# Reshaping a nanobody against a Streptomyces STAS domain protein

An arginine projects from a helix at this site, offering a charged tip for polar partners and a long, flat-ended side chain for packing. The target is a STAS domain-containing protein from an unclassified Streptomyces, and the binder is a nanobody.

Target sequence: MSYDQPRIEVLLDQDEVRVVVLSGEFDIDNVEPVREVLTAAARDGVRRVVDVTRLVFADSSLLTTLLASRRDGPLVLAGPVPPQFAQLLRLSSAESVLEIAPTLDDARSFRPSPRRDP

Starting nanobody: QVQLVESGGGLVQAGGSLRLSCAASRSDVRIVLMGWYRQAPGKQRELVADILNIGFANYADSVKGRFTIARDNAKNTAYLQMNSLKPEDTAVYYCNALDVRDGGRDLWGQGTQVTVSS

Modelled complex:
């Protein structure tokens, strides 16, 4: 009965990459720890990968948290993106502003281009 | 260059209402996320409310039930209705928008002072 419970798993750093695995269901009541671990990873100066392959459900609060986290540095999502979250990304056009790699291995090796900032 | 044009701030007594508006200066932008952050003197900037282009809104706990965010995508405009204002809502309110162009560009308004007197 707990496979829908939100889980956040922070993997040990490898090659200056920190992988954060999101499992289960996320909404406004449980999304703040996601923000916290992503902020900590940015502060530690590691490349950040969010593995979304085990998401069962994610609402707009997770999406806006991921979008906002881009301000702290590069962020790559590791797919395949589950259908429910993929639809949210497509409908909102967020896939145009989020870097999404097809696999975790691809995400780990991804080298983001420098962003043009104001 | 895209600018966010803000209006609607001012001085109001506790229990009163204000409505903030934020419009993008160009029609050729496509904005995924619009919202407001606020910053009181000596404090960090905090999210007040945001809304995705598909209509899902998020609110800080401190404003739930009192503030309502809405947007008009055809006008690239967001509105923040602030009811039952309290002195602790006093802050500079900054409009923020995430435009999809160039892989995602954060736009910020100049800020609008809201002052709630007791």
């Amino acid at each position: 009965m707990s496979y829908d419970q939100p889980r956040i798993e922070v993997l040990l750093d490898q090659d200056e990459v920190r992988v954060v695995v999101l499992s289960g269901e996320f909404d406004i009541d449980n999304v703040e720890p996601v923000r916290e671990v992503l902020t900590a990873a940015a502060r530690d100066g590691v490349r950040r990968v969010v593995d979304v392959t085990r998401l069962v459900f994610a609402d707009s609060s997770l999406l806006t948290t991921l979008l906002a986290s881009r301000r702290d540095g590069p962020l790559v999502l590791a797919g395949p993106v589950p259908p429910q979250f993929a639809q949210l990304l497509r409908l909102s056009s967020a896939e145009s502003v989020l870097e999404i790699a097809p696999t975790l291995d691809d995400a780990r090796s991804f080298r983001p281009s420098p962003r043009r900032d104001p | 260059q895209v600018q966010l044009v803000e209006s609607g701030g001012g001085l109001v007594q506790a229990g009163g209402s204000l409505r903030l508006s934020c419009a993008a200066s160009r029609s050729d932008v496509r904005i995924v996320l619009m919202g407001w952050y606020r910053q009181a003197p000596g404090k960090q900037r905090e999210l007040v409310a945001d809304i995705l282009n598909i209509g899902f809104a998020n609110y800080a706990d401190s404003v739930k039930g009192r503030f309502t965010i809405a947007r008009d995508n055809a006008k690239n405009t967001a509105y923040l209705q602030m009811n039952s204002l309290k002195p602790e809502d006093t802050a500079v309110y900054y409009c923020n928008a995430l435009d999809v162009r160039d892989g995602g560009r954060d736009l910020w308004g100049q800020g609008t002072q809201v002052t709630v007197s007791s």

Every structure here, and every gain, loss or tie in binding, was estimated by computation rather than measured.

At the start, that arginine, Arg71, was surrounded by the binder's Tyr37, Asn96, Asp106 and Trp108. Binder Leu33 and Leu98 covered target Leu67, while CDR2 spanned the target from Ser60 and Thr64 to Leu91 and Ser92. Each step was made on the best design so far, the baseline, and compared with it.

## 1. F56Y

F56Y left predicted binding about the same. In CDR2, Phe56 lay against target Ser60 and Leu88, whereas tyrosine kept only Ser60. Its hydroxyl gained no hydrogen bond to the target, and the baseline kept phenylalanine.

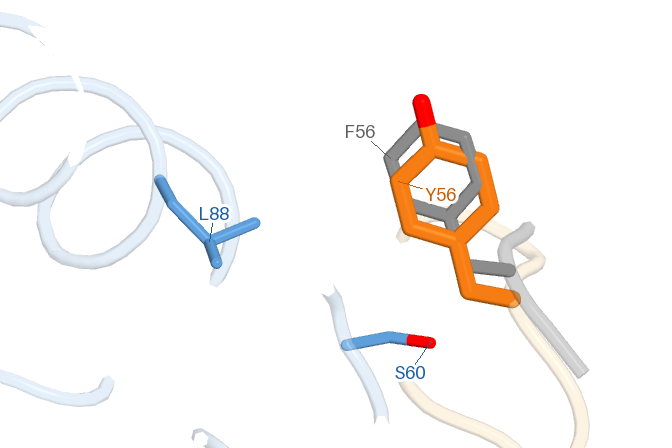
F56Y beside target Ser60 and Leu88, with the old side chain gray, the new one orange and target residues blue. In every panel, a dashed line is a polar contact in that particular model; the discussion ignores those that don't recur across predictions.

## 2. V32A+L33W+G103F

V32A+L33W+G103F was predicted to bind far worse and was dropped. In CDR1, Val32 had only grazed the target, but Leu33 rested on its Thr64 and Leu67. In CDR3, the Gly103 backbone hydrogen-bonded to target Arg70. Two large rings may have crowded this helix, though the variant gave no reliable pose to inspect.

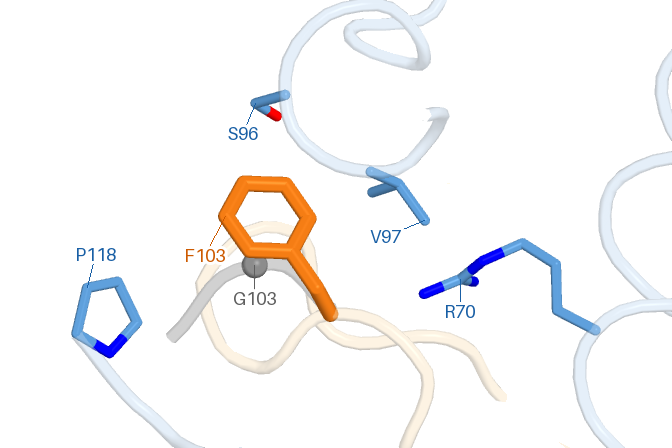
G103F with target Arg70, Ser96, Val97 and Pro118.

## 3. D50R+D102H+G104L

With D50R+D102H+G104L, predicted binding was much weaker, so the baseline stood. The original residues made only glancing contacts: Asp50 with target Thr64, Asp102 with Arg116, and Gly104 with Arg70, Val97 and Arg115. The variant could not be placed with confidence. Added positive charge may have suited this arginine-rich surface poorly, or leucine may have restricted CDR3.

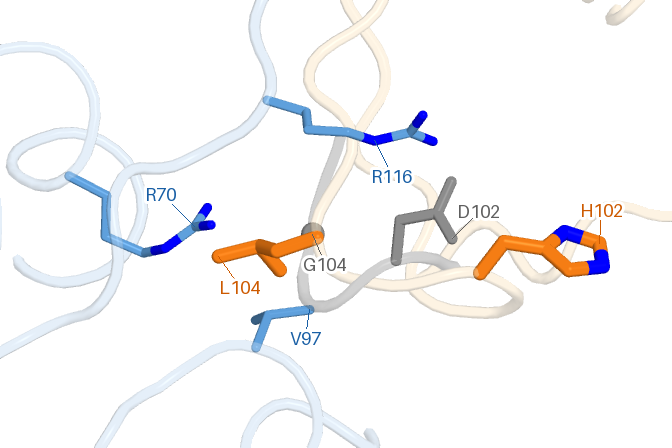
G104L and D102H laid onto the baseline pose, near target Arg70, Val97 and Arg116.

## 4. N53S+I54L

N53S+I54L was predicted to impair binding severely and was discarded. In CDR2, Asn53 had hydrogen-bonded to the backbone of target Ser92, and Ile54 had leaned on target Leu91 and Ser92. Serine may be too short to keep that bond, but no dependable pose emerged, and this step did not separate the changes.

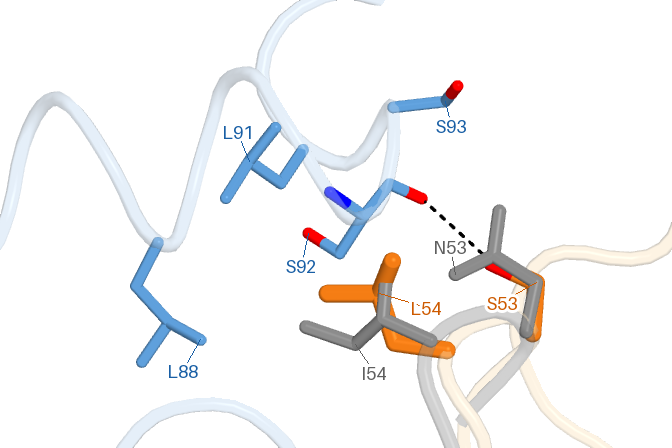
I54L and N53S beside target Leu88, Leu91, Ser92 and Ser93.

## 5. R30S+I54M+D106T

Predicted binding was far weaker with R30S+I54M+D106T, and none of these changes was kept. Ser30 lost the arginine's hydrogen bond to target Ser93, and Thr106 lost the salt bridge to target Arg71. Met54 held the old contacts and also reached target Leu88, so wider packing there apparently did not offset the costs of the set.

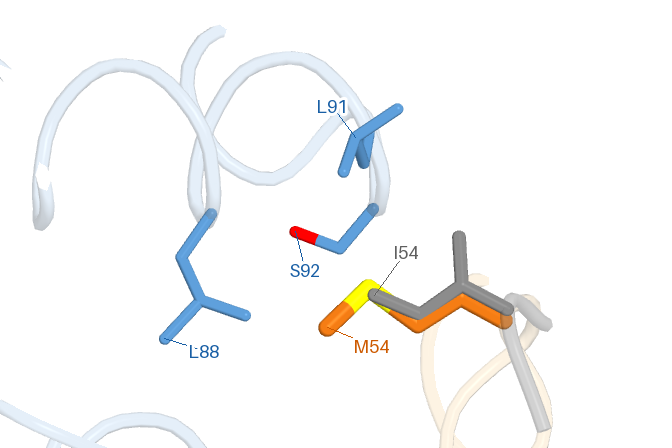
I54M with target Leu88, Leu91 and Ser92.

## 6. V32A+N53L

V32A+N53L was predicted to bind worse and was set aside. Leucine's side chain cannot hydrogen-bond, and Leu53 merely brushed the target where asparagine had held the Ser92 backbone. Ala32 stayed marginal, while binder Arg30 gained packing on target Ser93. The lost bond seemed the likeliest cause, although V32A may have contributed.

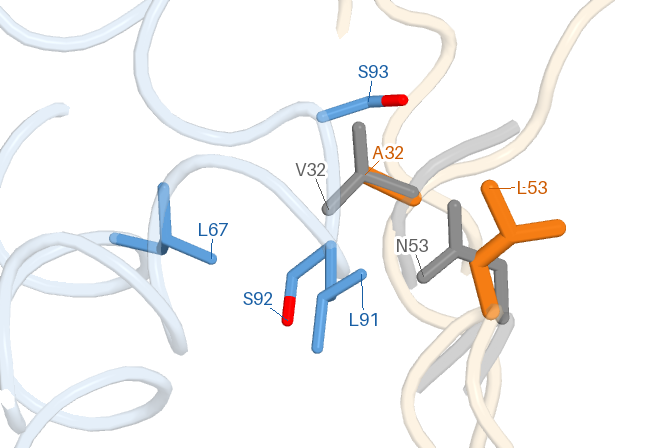
N53L and V32A near target Leu67, Leu91, Ser92 and Ser93.

## 7. L33P+L52I+I54W

L33P+L52I+I54W greatly weakened predicted binding, leaving the baseline as it was. All three positions had supplied packing, with Leu52 seated on target Ser60, Leu63 and Thr64. Proline constrains the backbone, isoleucine branches earlier than leucine, and tryptophan needs much more room. Any of these could have spoiled the fit, and there was no trustworthy pose to show which.

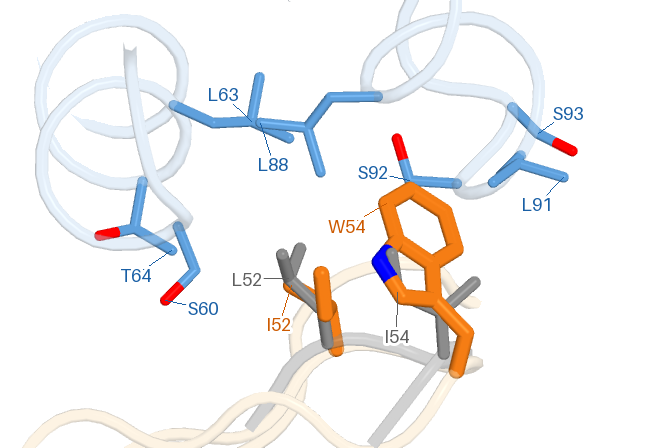
I54W and L52I laid onto the baseline pose, with target Ser60, Leu63, Thr64, Leu88, Leu91 and Ser92.

## 8. D99Y+D106T

D99Y+D106T, both in CDR3, made little difference to predicted binding and was not adopted. Tyr99 skimmed target Val97 as the aspartate had, and Thr106 again gave up the bridge to target Arg71. Binder Val32 gained packing on Val97, while binder Leu52 and Asn58 each lost some. The bridge thus looked dispensable here, casting suspicion on the other changes in step 5.

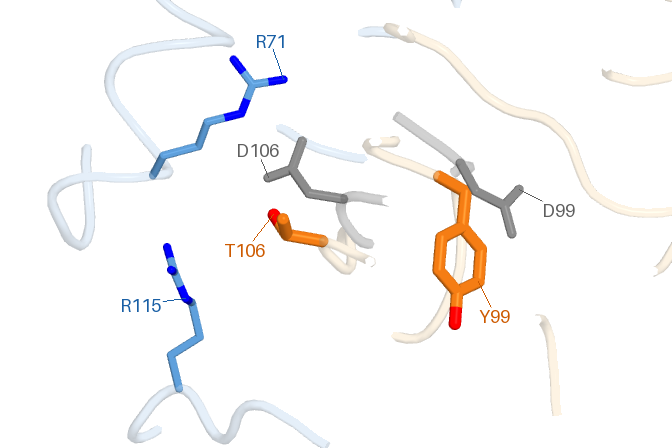
D106T and D99Y with target Arg71 and Arg115.

## 9. D50P+I54L+D102Y

D50P+I54L+D102Y was predicted to impair binding, and the baseline held. Pro50 settled against target Thr64, but binder Leu52 lost its packing there, and Asn58 lost both its hydrogen bond to Thr64 and its contact with target Ser61. Leu54 and Tyr102 reproduced the old contacts, suggesting that proline might have disturbed its neighbours in CDR2.

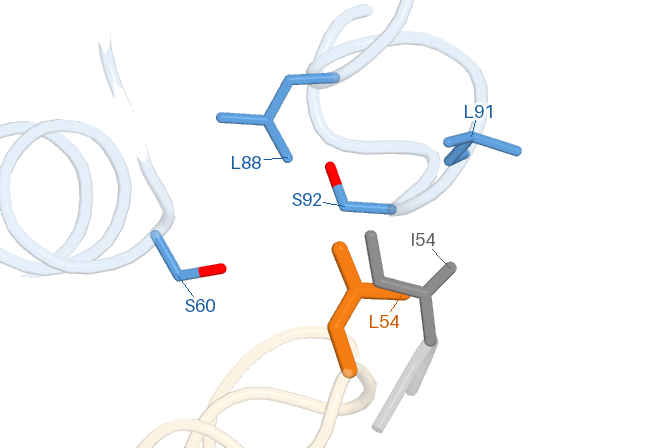
I54L among target Ser60, Leu88, Leu91 and Ser92.

## 10. N58Q+N96D

N58Q+N96D was predicted to bind better and became the baseline. In CDR3, Asp96 turned a hydrogen bond with target Arg71 into a salt bridge, and binder Asp106 switched from Arg71 to Arg70. Gln58 rested on target Thr64 without the asparagine's hydrogen bonds. Binder Phe56 picked up target Ser61, and Leu52 left Thr64. Giving each arginine its own carboxylate plausibly explained the gain, though neither change was tested alone.

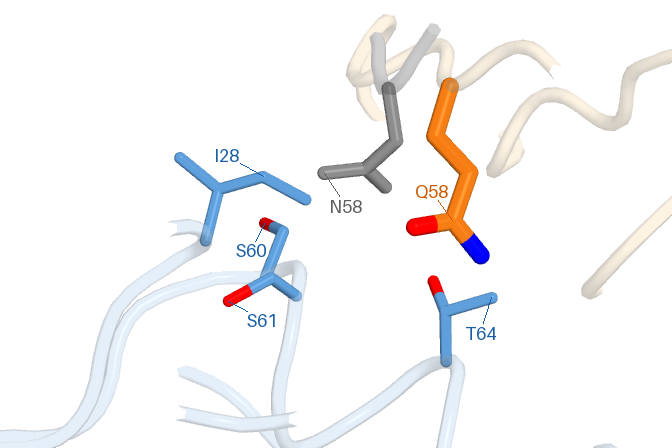
N58Q with target Ile28, Ser60, Ser61 and Thr64.

## 11. I54L

I54L on its own strengthened predicted binding and was carried forward. Both isomers lay on target Ser92, and the only new contact was elsewhere, with binder Asp96 packing against target Arg71. The local contacts therefore did not explain the gain. It did suggest that leucine was not the problem in steps 4 and 9, although the baseline had since changed.

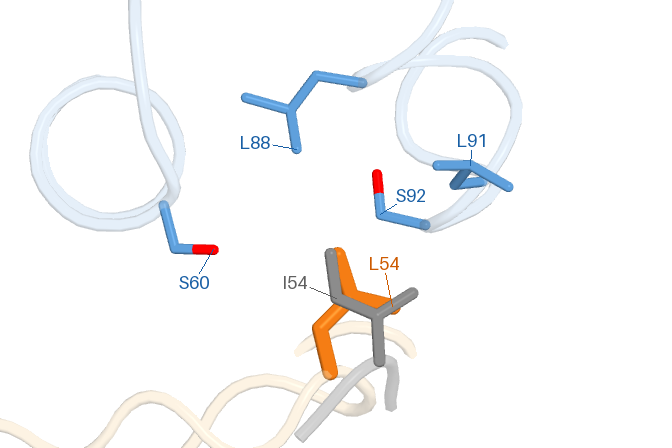
I54L beside target Ser60, Leu88, Leu91 and Ser92.

## 12. L52H+D106W

Predicted binding was weaker with L52H+D106W, which was dropped. His52 kept target Leu63 and added packing and a hydrogen bond at Ser60. Trp106 traded the salt bridge with target Arg70 for a bond to its backbone and packing on Arg70 and Arg71. Binder Leu33 also reached target Ala68. The lost charge pair, or a polar ring beside Leu63, may have outweighed these extra contacts.

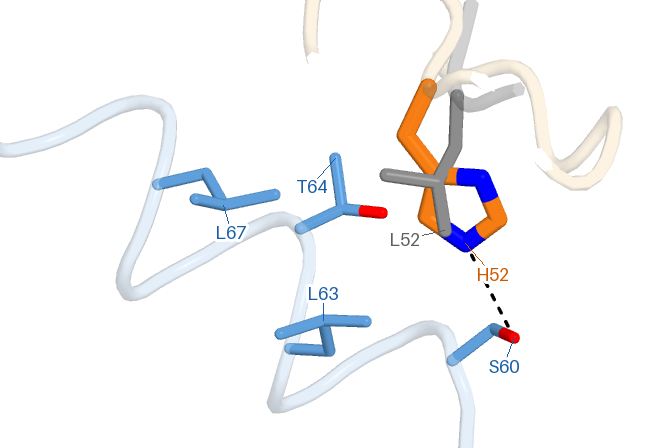
L52H with target Ser60, Leu63, Thr64 and Leu67.

## 13. V29F

V29F was predicted to bind about as well as the baseline, which stayed. Neither side chain at this CDR1 position touched the target consistently, so the ring presumably had nothing to add.

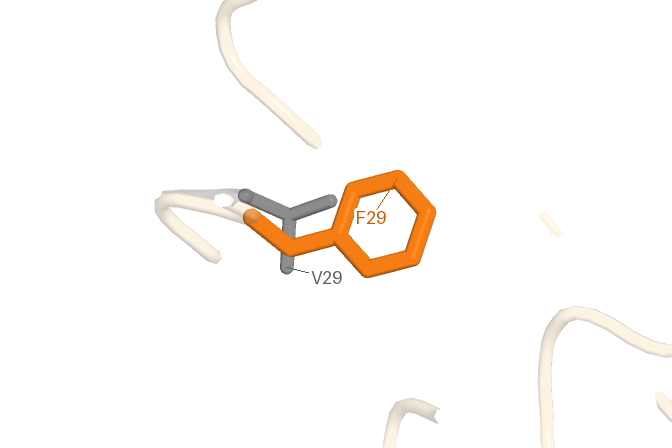
V29F, with no target residue close enough to draw.

## 14. L98G+D102I+R105L

L98G+D102I+R105L was predicted to bind much worse and was rejected. Leu98 had filled the space between target Leu67, Arg70 and Val97, and glycine kept none of that packing. The pose shifted, with binder Val32, Gln58 and Val100 losing contacts as Leu33 gained one. Ile102 and Leu105 made no lasting contact. Losing Leu98 probably outweighed any relief from removing Arg105's positive charge near target Arg116.

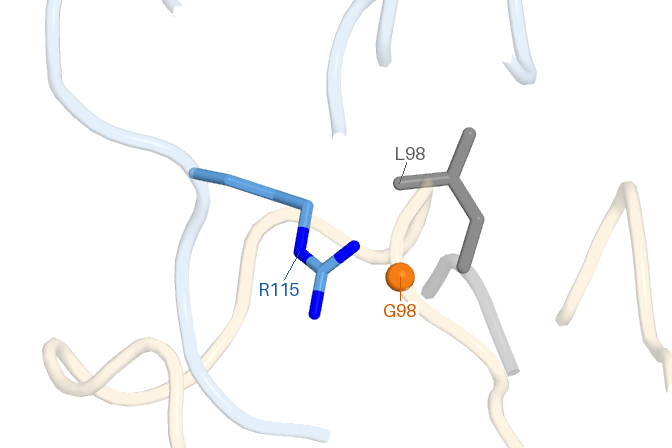
L98G near target Arg115, with the old binder laid onto the new pose.

## 15. I31F

With I31F, predicted binding was essentially unchanged, and isoleucine was retained. Neither residue at this CDR1 position engaged the target steadily. Binder Asp96 and Val100 lost packing on target Arg71 and Ser96, respectively, at no evident cost.

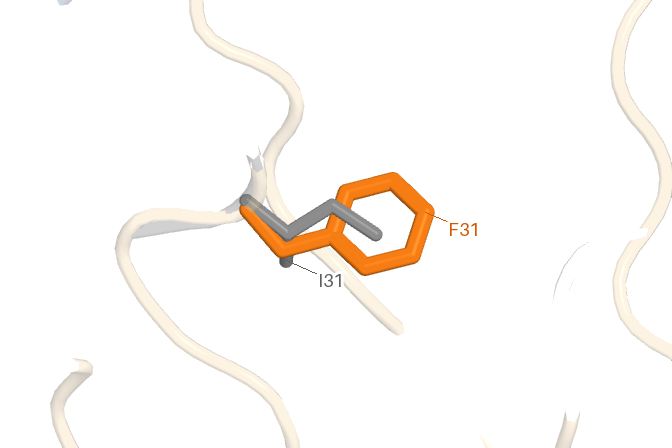
I31F, with no target residue near enough to be shown.

## 16. A57T+G104E+D106Y

A57T+G104E+D106Y was predicted to improve binding, and all three changes were kept. Tyr106 gave up the salt bridge but lay against target Arg70 and Arg71 and hydrogen-bonded to the Leu67 backbone. The backbones of binder Gly103 and Glu104 both bonded to Arg70, and binder Arg105 packed against target Arg116. Binder Leu98 and Val100 each shed a contact, and Thr57 stayed clear of the interface.

Tyrosine may have supplied packing while glutamate preserved the loop's net charge. Tryptophan had covered the same arginines in step 12 without an overall gain, so the ring alone could not be credited.

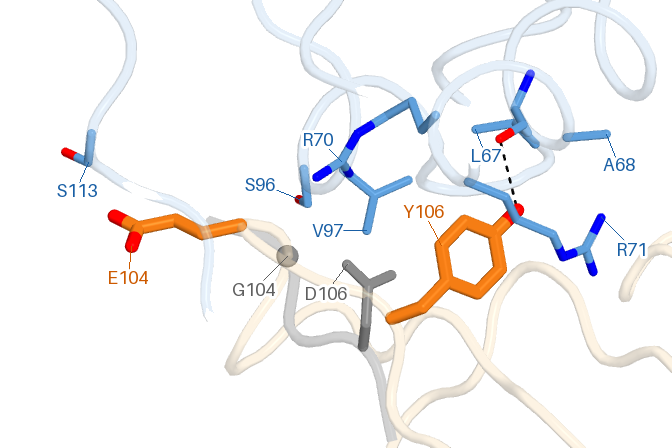
D106Y and G104E with target Leu67, Ala68, Arg70, Arg71, Ser96 and Val97.

## The resulting design and what the target favors

The best design came from step 16. It carried I54L+A57T+N58Q+N96D+G104E+D106Y and was predicted to bind far better than the start, with a confidently modelled interface.

Final nanobody: QVQLVESGGGLVQAGGSLRLSCAASRSDVRIVLMGWYRQAPGKQRELVADILNLGFTQYADSVKGRFTIARDNAKNTAYLQMNSLKPEDTAVYYCDALDVRDGERYLWGQGTQVTVSS

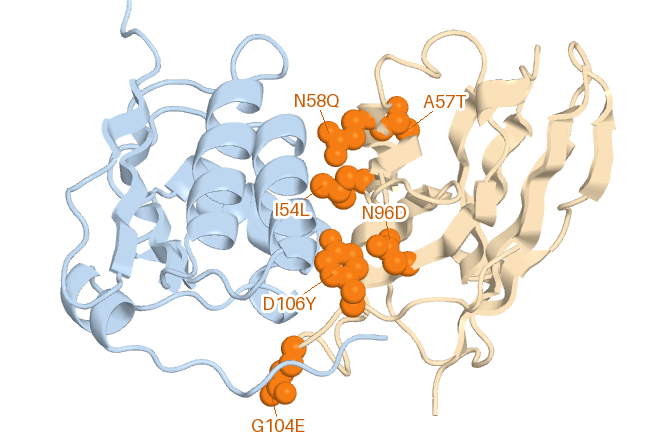
The final complex, with the target pale blue, the binder pale orange and side chains that differ from the start as orange spheres.

The predictions favored acidic and aromatic side chains around target Arg71. In the final model, binder Asp50 and Asp96 formed salt bridges with it, and Tyr37 and Tyr106 packed against it. Target Arg70 was held by Tyr106 and the CDR3 backbone at positions 103 and 104.

For the target's hydrophobic patch of Leu63, Leu67, Leu91 and Val97, they favored leucines at binder positions 33, 52, 54 and 98, with I54L the only gain traced to a single change. Alongside these, they favored a hydrogen-bonding Asn53 against the backbone of target Ser92, and accepted either phenylalanine or tyrosine at binder position 56.

They argued against sets of changes that stripped the side chain from binder Leu98, replaced Asn53, put proline or tryptophan at 33, or put proline or arginine at 50. Larger side chains at binder positions 29 and 31 gained nothing, and more contacts did not always mean stronger predicted binding.